# Substitutions in a nanobody against a bacterial Ig-like domain

The target was a bacterial Ig-like domain-containing protein from Lactobacillaceae.

Target sequence: MASQASIDTKDSTLVAGPSTTWKVADNFVSATDEAGSALKLSDITVSGTVDPTKAGRYEVTYSYTDAAGNAVTKTATITVVASQASIDTKDST

Starting nanobody, numbered sequentially along the chain: QVQLQESGGGLVQPGGSLRLSCAASGSPVSDYYVGWYRQPPGKQREWVATIYRDGGTKYADSVKGRFAISRDNAKNTVYLQMNDLKPEDTAVYYCNADDYDEDSWGQGTQVTVSS

This is the structural model for those sequences.
């Protein structure tokens, strides 16, 4: 029913590297409150973090608690894969 | 920090159209979830429309089919095309850009729909 909040997320894959970035917004798609209005990402409580320089599987959880105290949660998986990294310039910064 | 400036508001007759602009500076607008909100006289601010980073859109039921949100990345601007305007659309319209780390608002632009 439109009176219940919802959160949509997406999973992603990144290649590990010193120039690879990750932000909370990258795995968030949309959210609606209990009245069906869009929630802003800044209204969402987020836990978990991603180290985009280290291969591994990471989970980030997005949650929202409505005015009646009902919680909605959604977890996104971010897979950071190992790079065929090589030193590509004299100064690999 | 992204800075936002709304424009395009004004007085219009019922059934008319306006296009609002939300010009962004300081950061690419495409990095944000951008929404239009409105505050009718004597009422709380309410959500109108959102454009997501991937270009997808969502609308409040009260404006579906009449309003269209869009983004022009070359001009760093988000628009709200408002058609078939009604007196109940009268409000100050605000643009919001949100990427979790920032939650930025413009100053608002007045839209008045009356005979």
């Amino acid at each position: 029913m439109a009176s219940q909040a919802s959160i949509d997320t997406k999973d992603s894959t990144l290649v590990a590297g010193p120039s690879t970035t990750w932000k909370v917004a990258d795995n968030f798609v949309s959210a609606t409150d209990e009245a069906g209005s869009a929630l802003k990402l800044s209204d969402i409580t987020v836990s978990g973090t991603v180290d985009p320089t280290k291969a591994g599987r990471y989970e980030v959880t997005y949650s929202y608690t409505d005015a009646a105290g009902n919680a909605v949660t959604k977890t996104a998986t971010i897979t950071v894969v190992a790079s065929q990294a090589s030193i590509d310039t004299k100064d690999s910064t | 920090q992204v800075q936002l400036q709304e424009s395009g508001g004004g007085l219009v007759q019922p059934g008319g159209s306006l296009r609002l602009s939300c010009a962004a500076s300081g950061s690419p607008v495409s990095d944000y979830y951008v929404g239009w909100y409105r505050q009718p006289p004597g009422k709380q601010r309410e959500w109108v429309a959102t454009i997501y980073r991937d270009g997808g859109t969502k609308y409040a039921d009260s404006v579906k089919g009449r309003f269209a949100i869009s983004r022009d990345n070359a001009k760093n601007t988000v628009y709200l095309q408002m058609n078939d305007l009604k007196p109940e659309d009268t409000a100050v319209y605000y643009c919001n850009a949100d990427d979790y780390d920032e939650d930025s608002w413009g100053q608002g632009t007045q839209v008045t729909v009356s005979s």

All structures and effects on binding described here were computed, not measured.

## Step 1: Y100K

Y100K, in CDR3, was predicted to be neutral, so the starting design remained the baseline. The tyrosine had rested against a hydrophobic patch formed by target V24, L41 and V46. Lysine lost V46 but hydrogen-bonded to the backbone of target I44, while binder D99 gained a salt bridge with target K23. These polar gains may have offset the lost packing.

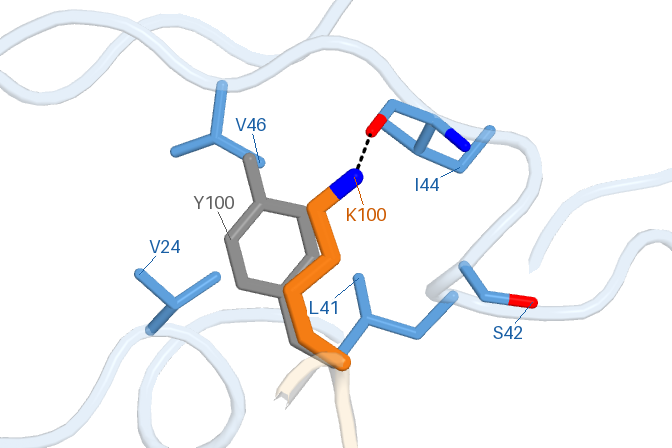
Y100K near target V24, L41, I44 and V46, with the old side chain gray, the new one orange and target residues blue. Throughout, dashed lines are the polar contacts of just the one model drawn; a bond that most other predictions lack is treated as absent in the text.

## Step 2: Y52R

Y52R, in CDR2, scored below the baseline. The tyrosine had lain against S30 in a target strand, whereas arginine touched V29 instead, and binder Y33 lost its contacts with target A25. A flat ring probably suited this strand better than a flexible, charged chain.

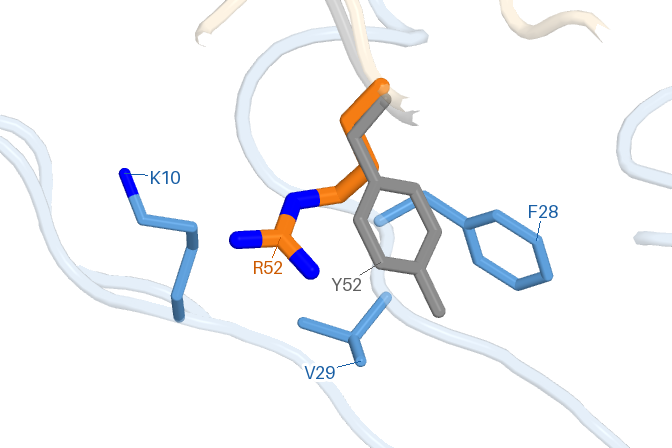
Y52R near target K10, F28 and V29, with the old binder laid onto the new pose.

## Step 3: Y52D+D99S

Y52D+D99S was predicted to be strongly deleterious. The variant could not be placed reliably on the target, so its contacts were unknown. It lacked both the CDR2 ring that had met target S30 and a CDR3 aspartate that had only grazed target K23, A25 and L41. The ring seemed the greater loss, but this step could not separate them.

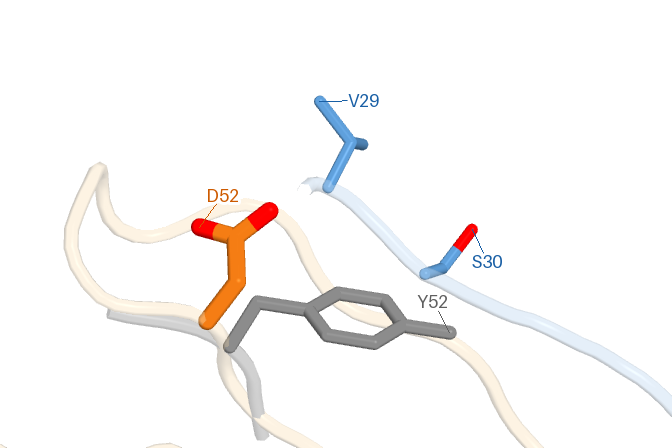
Y52D beside target V29 and S30.

## Step 4: Y100D

Y100D was predicted to weaken binding greatly, and no dependable binding mode emerged. Aspartate is short and charged, so it was probably a poor replacement for a ring covering the nonpolar side chains of target V24, L41 and V46.

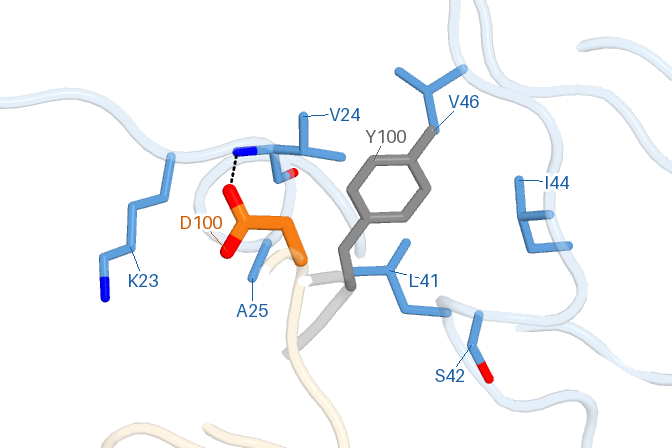
Y100D with the target surface around V24, L41 and V46.

## Step 5: R53Y

Predicted affinity was lower with R53Y. This CDR2 arginine had formed a salt bridge with D26 and a hydrogen bond to the backbone of A25, both in a target helix. Tyrosine touched the same residues but made neither bond, and binder D103 lost its hydrogen bond to target S42. The site appeared to reward positive charge more than bulk.

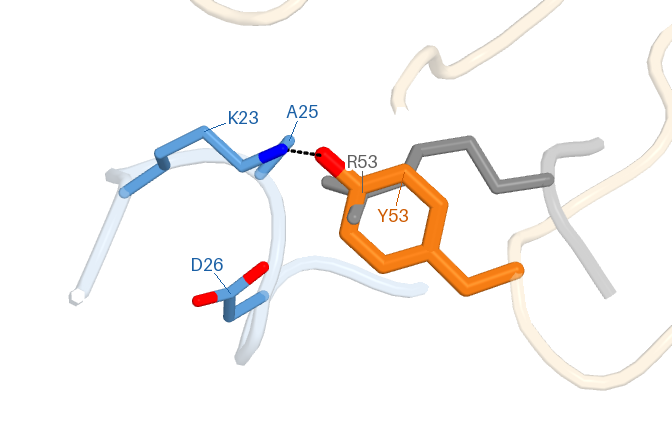
R53Y next to target K23, A25 and D26.

## Step 6: D101E+D103A

The CDR3 pair D101E+D103A scored level with the baseline and was not kept. Position 101 had no stable target contact in either form, while alanine at 103 gave up a salt bridge with target K40 and a hydrogen bond to S42. The nanobody shifted, with its Y33 trading bonds to the target backbone at A25 and F28 for one at V29, and its Y37 and Q44 reaching target A38 and S37. This rearrangement may have compensated.

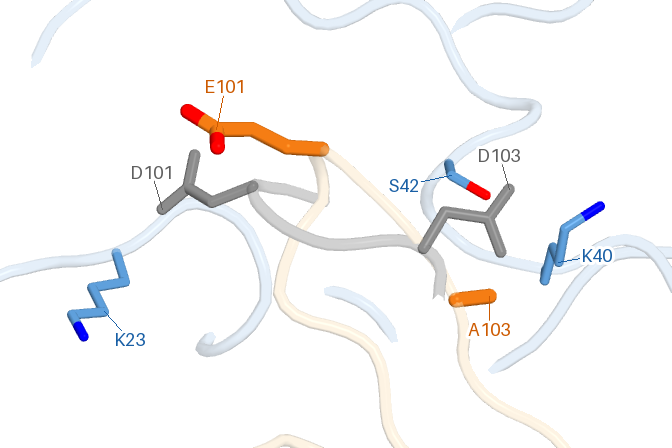
D101E+D103A with target K23, K40 and S42.

## Step 7: T50S

T50S, in CDR2, was predicted to be neutral and was set aside. Both threonine and serine only brushed A38 in a target loop, although binder Y33 stopped packing against target A25. The threonine's methyl group seemed to contribute little here.

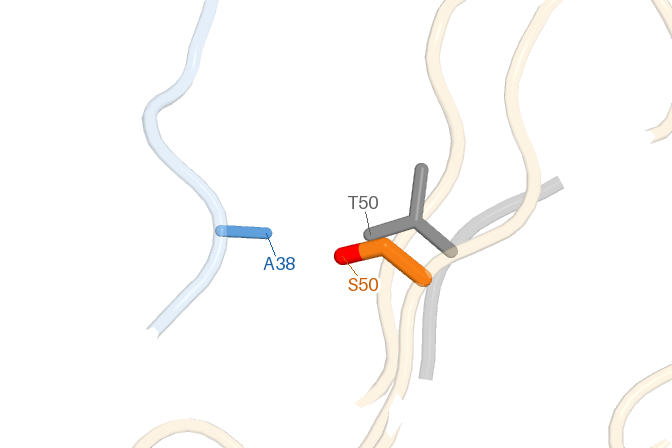
T50S beside target A38.

## Step 8: K58G

K58G was predicted to destabilize the complex severely, leaving its geometry uncertain. This CDR2 lysine had leaned against T32 in a target strand. That modest contact hardly explained so large an effect, and glycine may also have loosened the nanobody's own backbone.

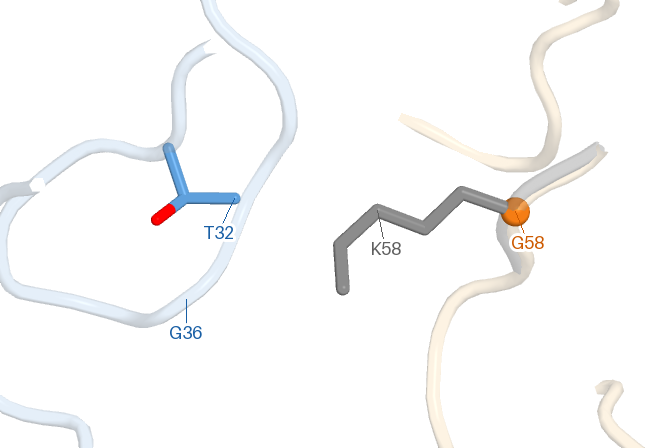
K58G near target T32 and G36, with the variant laid onto the earlier design's pose.

## Step 9: Y100S

Y100S scored below the baseline. Serine retained target L41 but no longer reached V24 or V46, so it was probably too small for the patch. Nearby, binder D103 lost its hydrogen bond to target S42, and framework W105 came away from target K40.

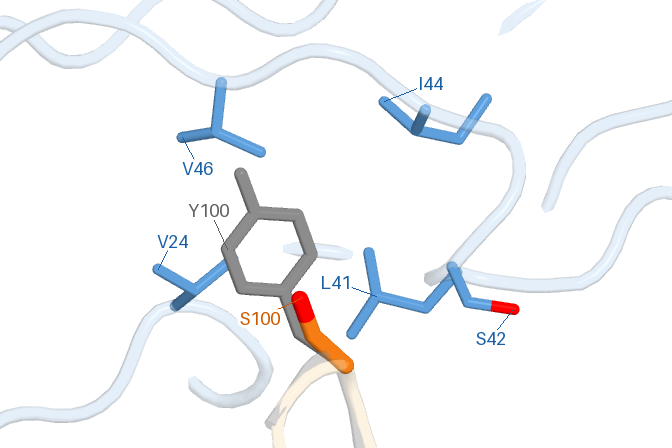
Y100S facing target V24, L41, S42, I44 and V46.

## Step 10: D54Y

D54Y was predicted to strengthen binding and became the new baseline. The CDR2 aspartate had made no lasting contact with the target. Tyrosine settled against target K10, D26 and V29 and hydrogen-bonded to the backbone of D26. The gain probably came from putting an idle position to use, and perhaps from removing a negative charge near the acidic D26.

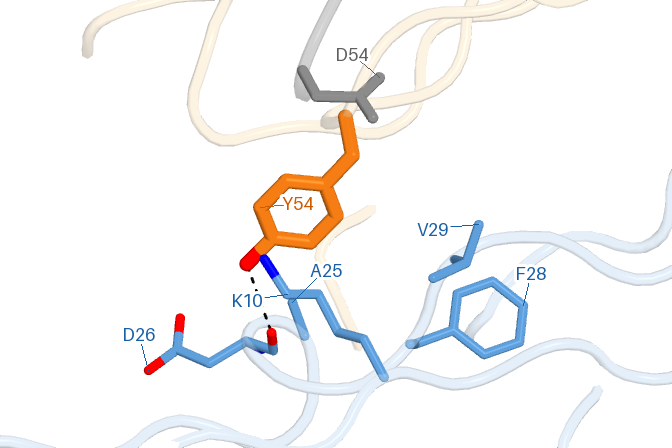
D54Y among target K10, A25, D26, F28 and V29.

## Step 11: Y100D

Y100D, now made in the Y54 background, scored far below the baseline. Aspartate touched target V24 and L41 but missed V46, and binder D98 and D103 lost contacts around target L41 and S42. Hydrogen bonds gained by binder Y52, R53 and N96 did not make up for this, suggesting a high cost for negative charge on the hydrophobic patch.

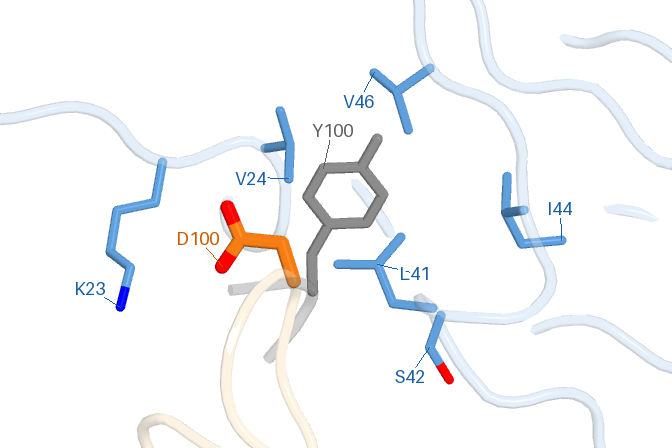
Y100D with target K23, V24, L41, S42, I44 and V46.

## Step 12: Y33E+T50L

Y33E+T50L was predicted to be beneficial, and both substitutions entered the baseline. In CDR1, Y33 had hydrogen-bonded to the target backbone at A25 and F28. Glutamate instead lay against target K40 and L41 and bonded to the L41 backbone, placing its negative charge near a lysine.

Leucine at 50 kept target A38 and added K40. Binder Y52 gained target F28 and backbone hydrogen bonds at A31 and L39, while binder Y37 lost target K40 and D98 lost L41. This step alone could not assign credit to either substitution.

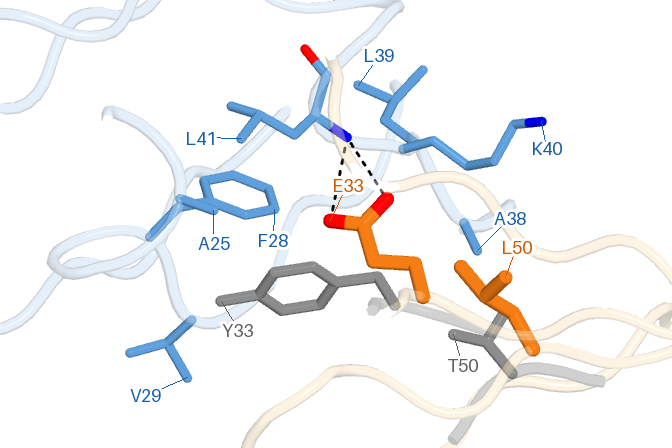
Y33E+T50L with target A25, F28, V29, A38, L39, K40 and L41.

## Step 13: L50T

Predicted affinity was higher still with the reversion L50T, which became the baseline. Threonine touched only target A38, and binder Y52 lost its bond to target L39, but binder D98 gained contacts with target L41 and S42. The smaller residue may have let CDR3 seat better. With T50 restored, Y33E was the only difference from the step 10 design, which identified it as the beneficial half of the pair.

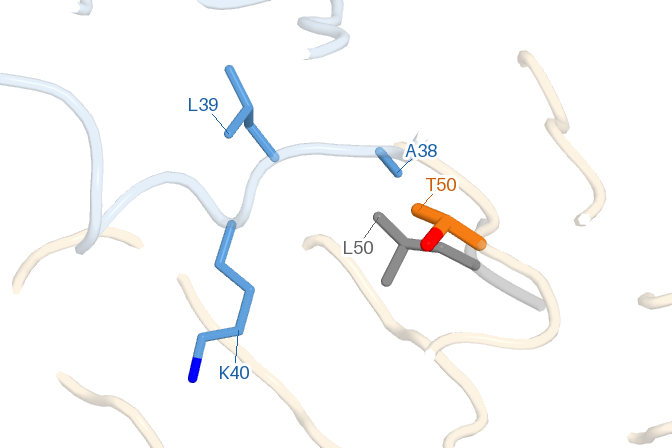
L50T beside target A38, L39 and K40.

## Step 14: Y100L

Y100L was predicted to weaken binding sharply. Leucine met target V24, L41 and V46 just as tyrosine had, so its own contacts did not explain the drop. Binder E33, however, lost its contact with target K40 and its bond to the L41 backbone, hinting that the shape of residue 100 influenced how CDR1 sat.

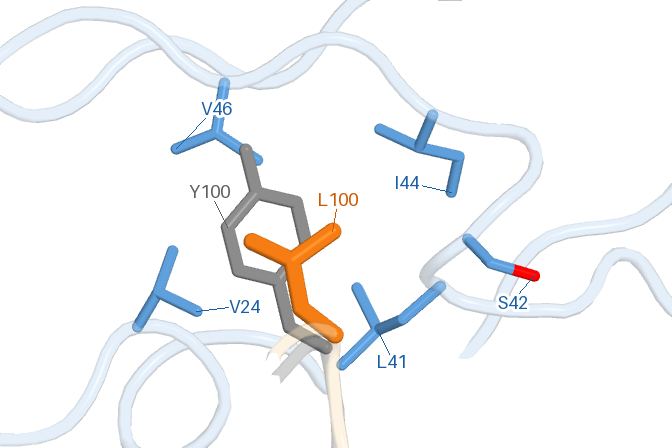
Y100L against target V24, L41, S42, I44 and V46.

## Step 15: E33Y+N96E

E33Y+N96E scored far below the baseline. Tyrosine at 33 recovered its bonds to the target backbone at A25 and F28 but gave up glutamate's contact with K40 and bond to L41, and binder Y52 lost target F28. In CDR3, E96 pressed against target K40, which asparagine had only skimmed. The result fitted a preference for E33, although N96E may have shared the blame.

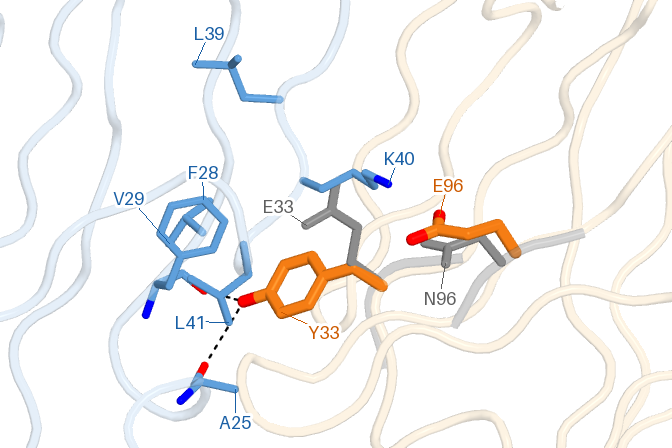
E33Y+N96E with target A25, F28, V29, L39, K40 and L41.

## Step 16: Y100M

Y100M was predicted to be strongly deleterious. Methionine kept target V24, L41 and V46 and even added I44, so the contacts offered no explanation. Together with leucine, it suggested that hydrophobicity alone was insufficient here, and that tyrosine's flat ring or polar tip mattered.

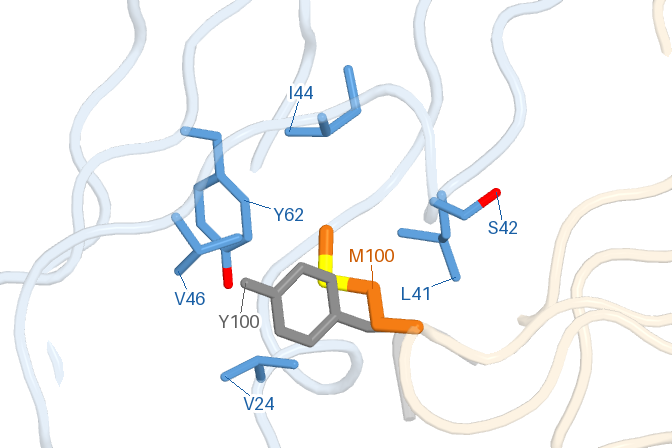
Y100M near target V24, L41, I44, V46 and Y62.

## Step 17: Y52D

With Y52D alone, predicted affinity was much lower. The tyrosine by now spanned target F28, V29 and S30 and hydrogen-bonded to the A31 backbone, whereas aspartate kept only V29. Binder E33 also lost its hold on target K40 and L41, and T50 left target A38. The ring probably steadied this whole region, consistent with steps 2 and 3.

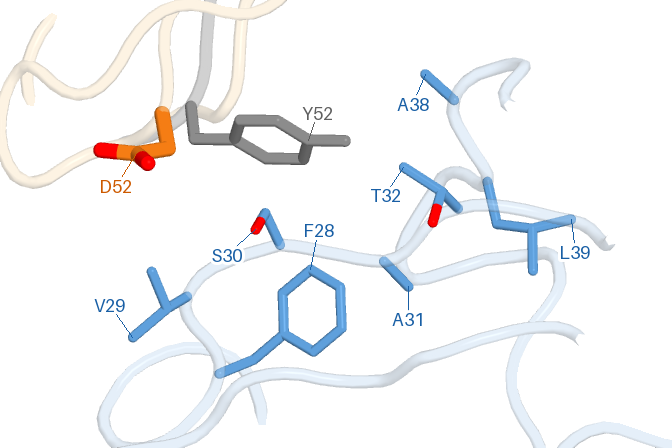
Y52D along target F28, V29, S30, A31 and T32.

## Step 18: Y100Q+D103G

Y100Q+D103G was predicted to destabilize the complex. Much like lysine in step 1, glutamine lost target V46 and bonded to the I44 backbone, while binder D99 paired with target K23. Glycine at 103 removed the salt bridge with target K40. Either substitution could have been responsible, and neither was kept.

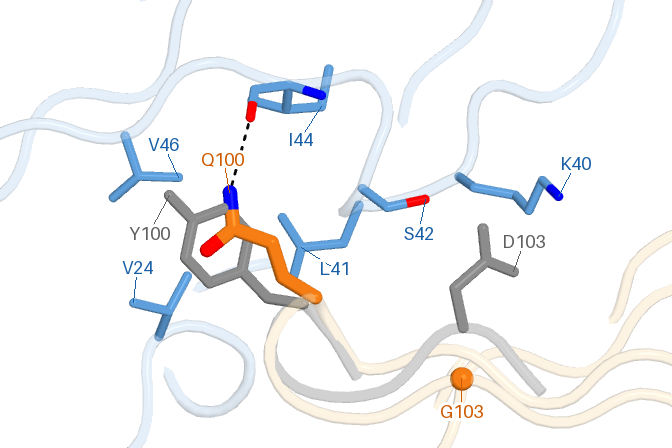
Y100Q+D103G with target V24, K40, L41, S42, I44 and V46.

## Step 19: E33W

E33W was predicted to weaken binding greatly. Tryptophan spread over target F28, S30, A31 and L41 but lost glutamate's contact with K40 and bond to the L41 backbone. Binder Y52 again lost target F28, and D98 lost its hydrogen bonds to target S42. A large ring at 33 probably competed with Y52 for the same surface.

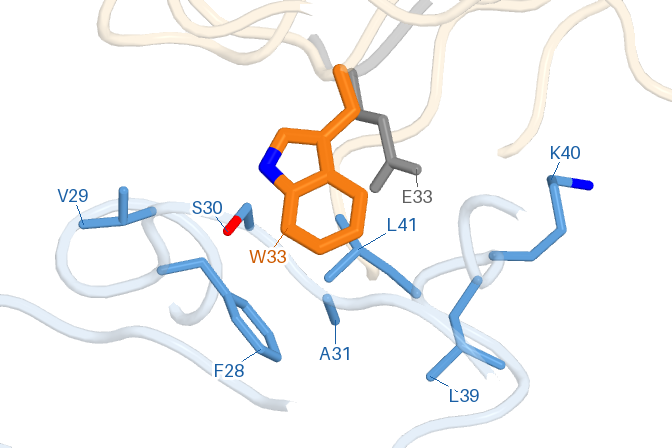
E33W among target F28, S30, A31, K40 and L41.

## The final design

The best design was the step 13 baseline, which differed from the start by Y33E+D54Y. It scored far above the starting nanobody, and its interface was modelled with confidence.

Final sequence: QVQLQESGGGLVQPGGSLRLSCAASGSPVSDYEVGWYRQPPGKQREWVATIYRYGGTKYADSVKGRFAISRDNAKNTVYLQMNDLKPEDTAVYYCNADDYDEDSWGQGTQVTVSS

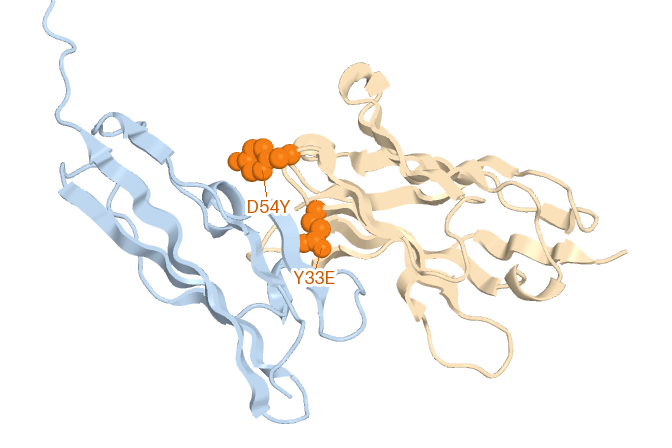
The final complex, with the target pale blue, the binder pale orange and the side chains that differ from the start as orange spheres.

## What this target wants from a binder

In CDR2, the predictions favored tyrosine at 52 along target F28 to A31, arginine at 53 opposite target D26, and tyrosine at 54 against target K10, D26 and V29. They also favored keeping K58 beside target T32, though only glycine was tried in its place.

Around target K40, L41 and S42, the favored side chains were acidic. Binder E33 bonded to the L41 backbone, and D98, which was never varied, bonded to S42. Binder D103 formed a salt bridge with K40, although its loss was tolerated in one paired change. Position 50 did best with a small residue, while the unaltered framework residues Y37 and W47 rested on the target loop spanning S37 to K40.

For the patch of target V24, L41 and V46, nothing scored above tyrosine at 100. Only lysine matched it, in the starting background.

The predictions argued against aspartate at 52 or 100, arginine at 52, tyrosine at 53, glycine at 58, leucine at 50, large rings at 33, and serine, leucine or methionine at 100. Touching more of the target was not enough: the favored side chains were those that suited the local chemistry and left their neighbors well placed.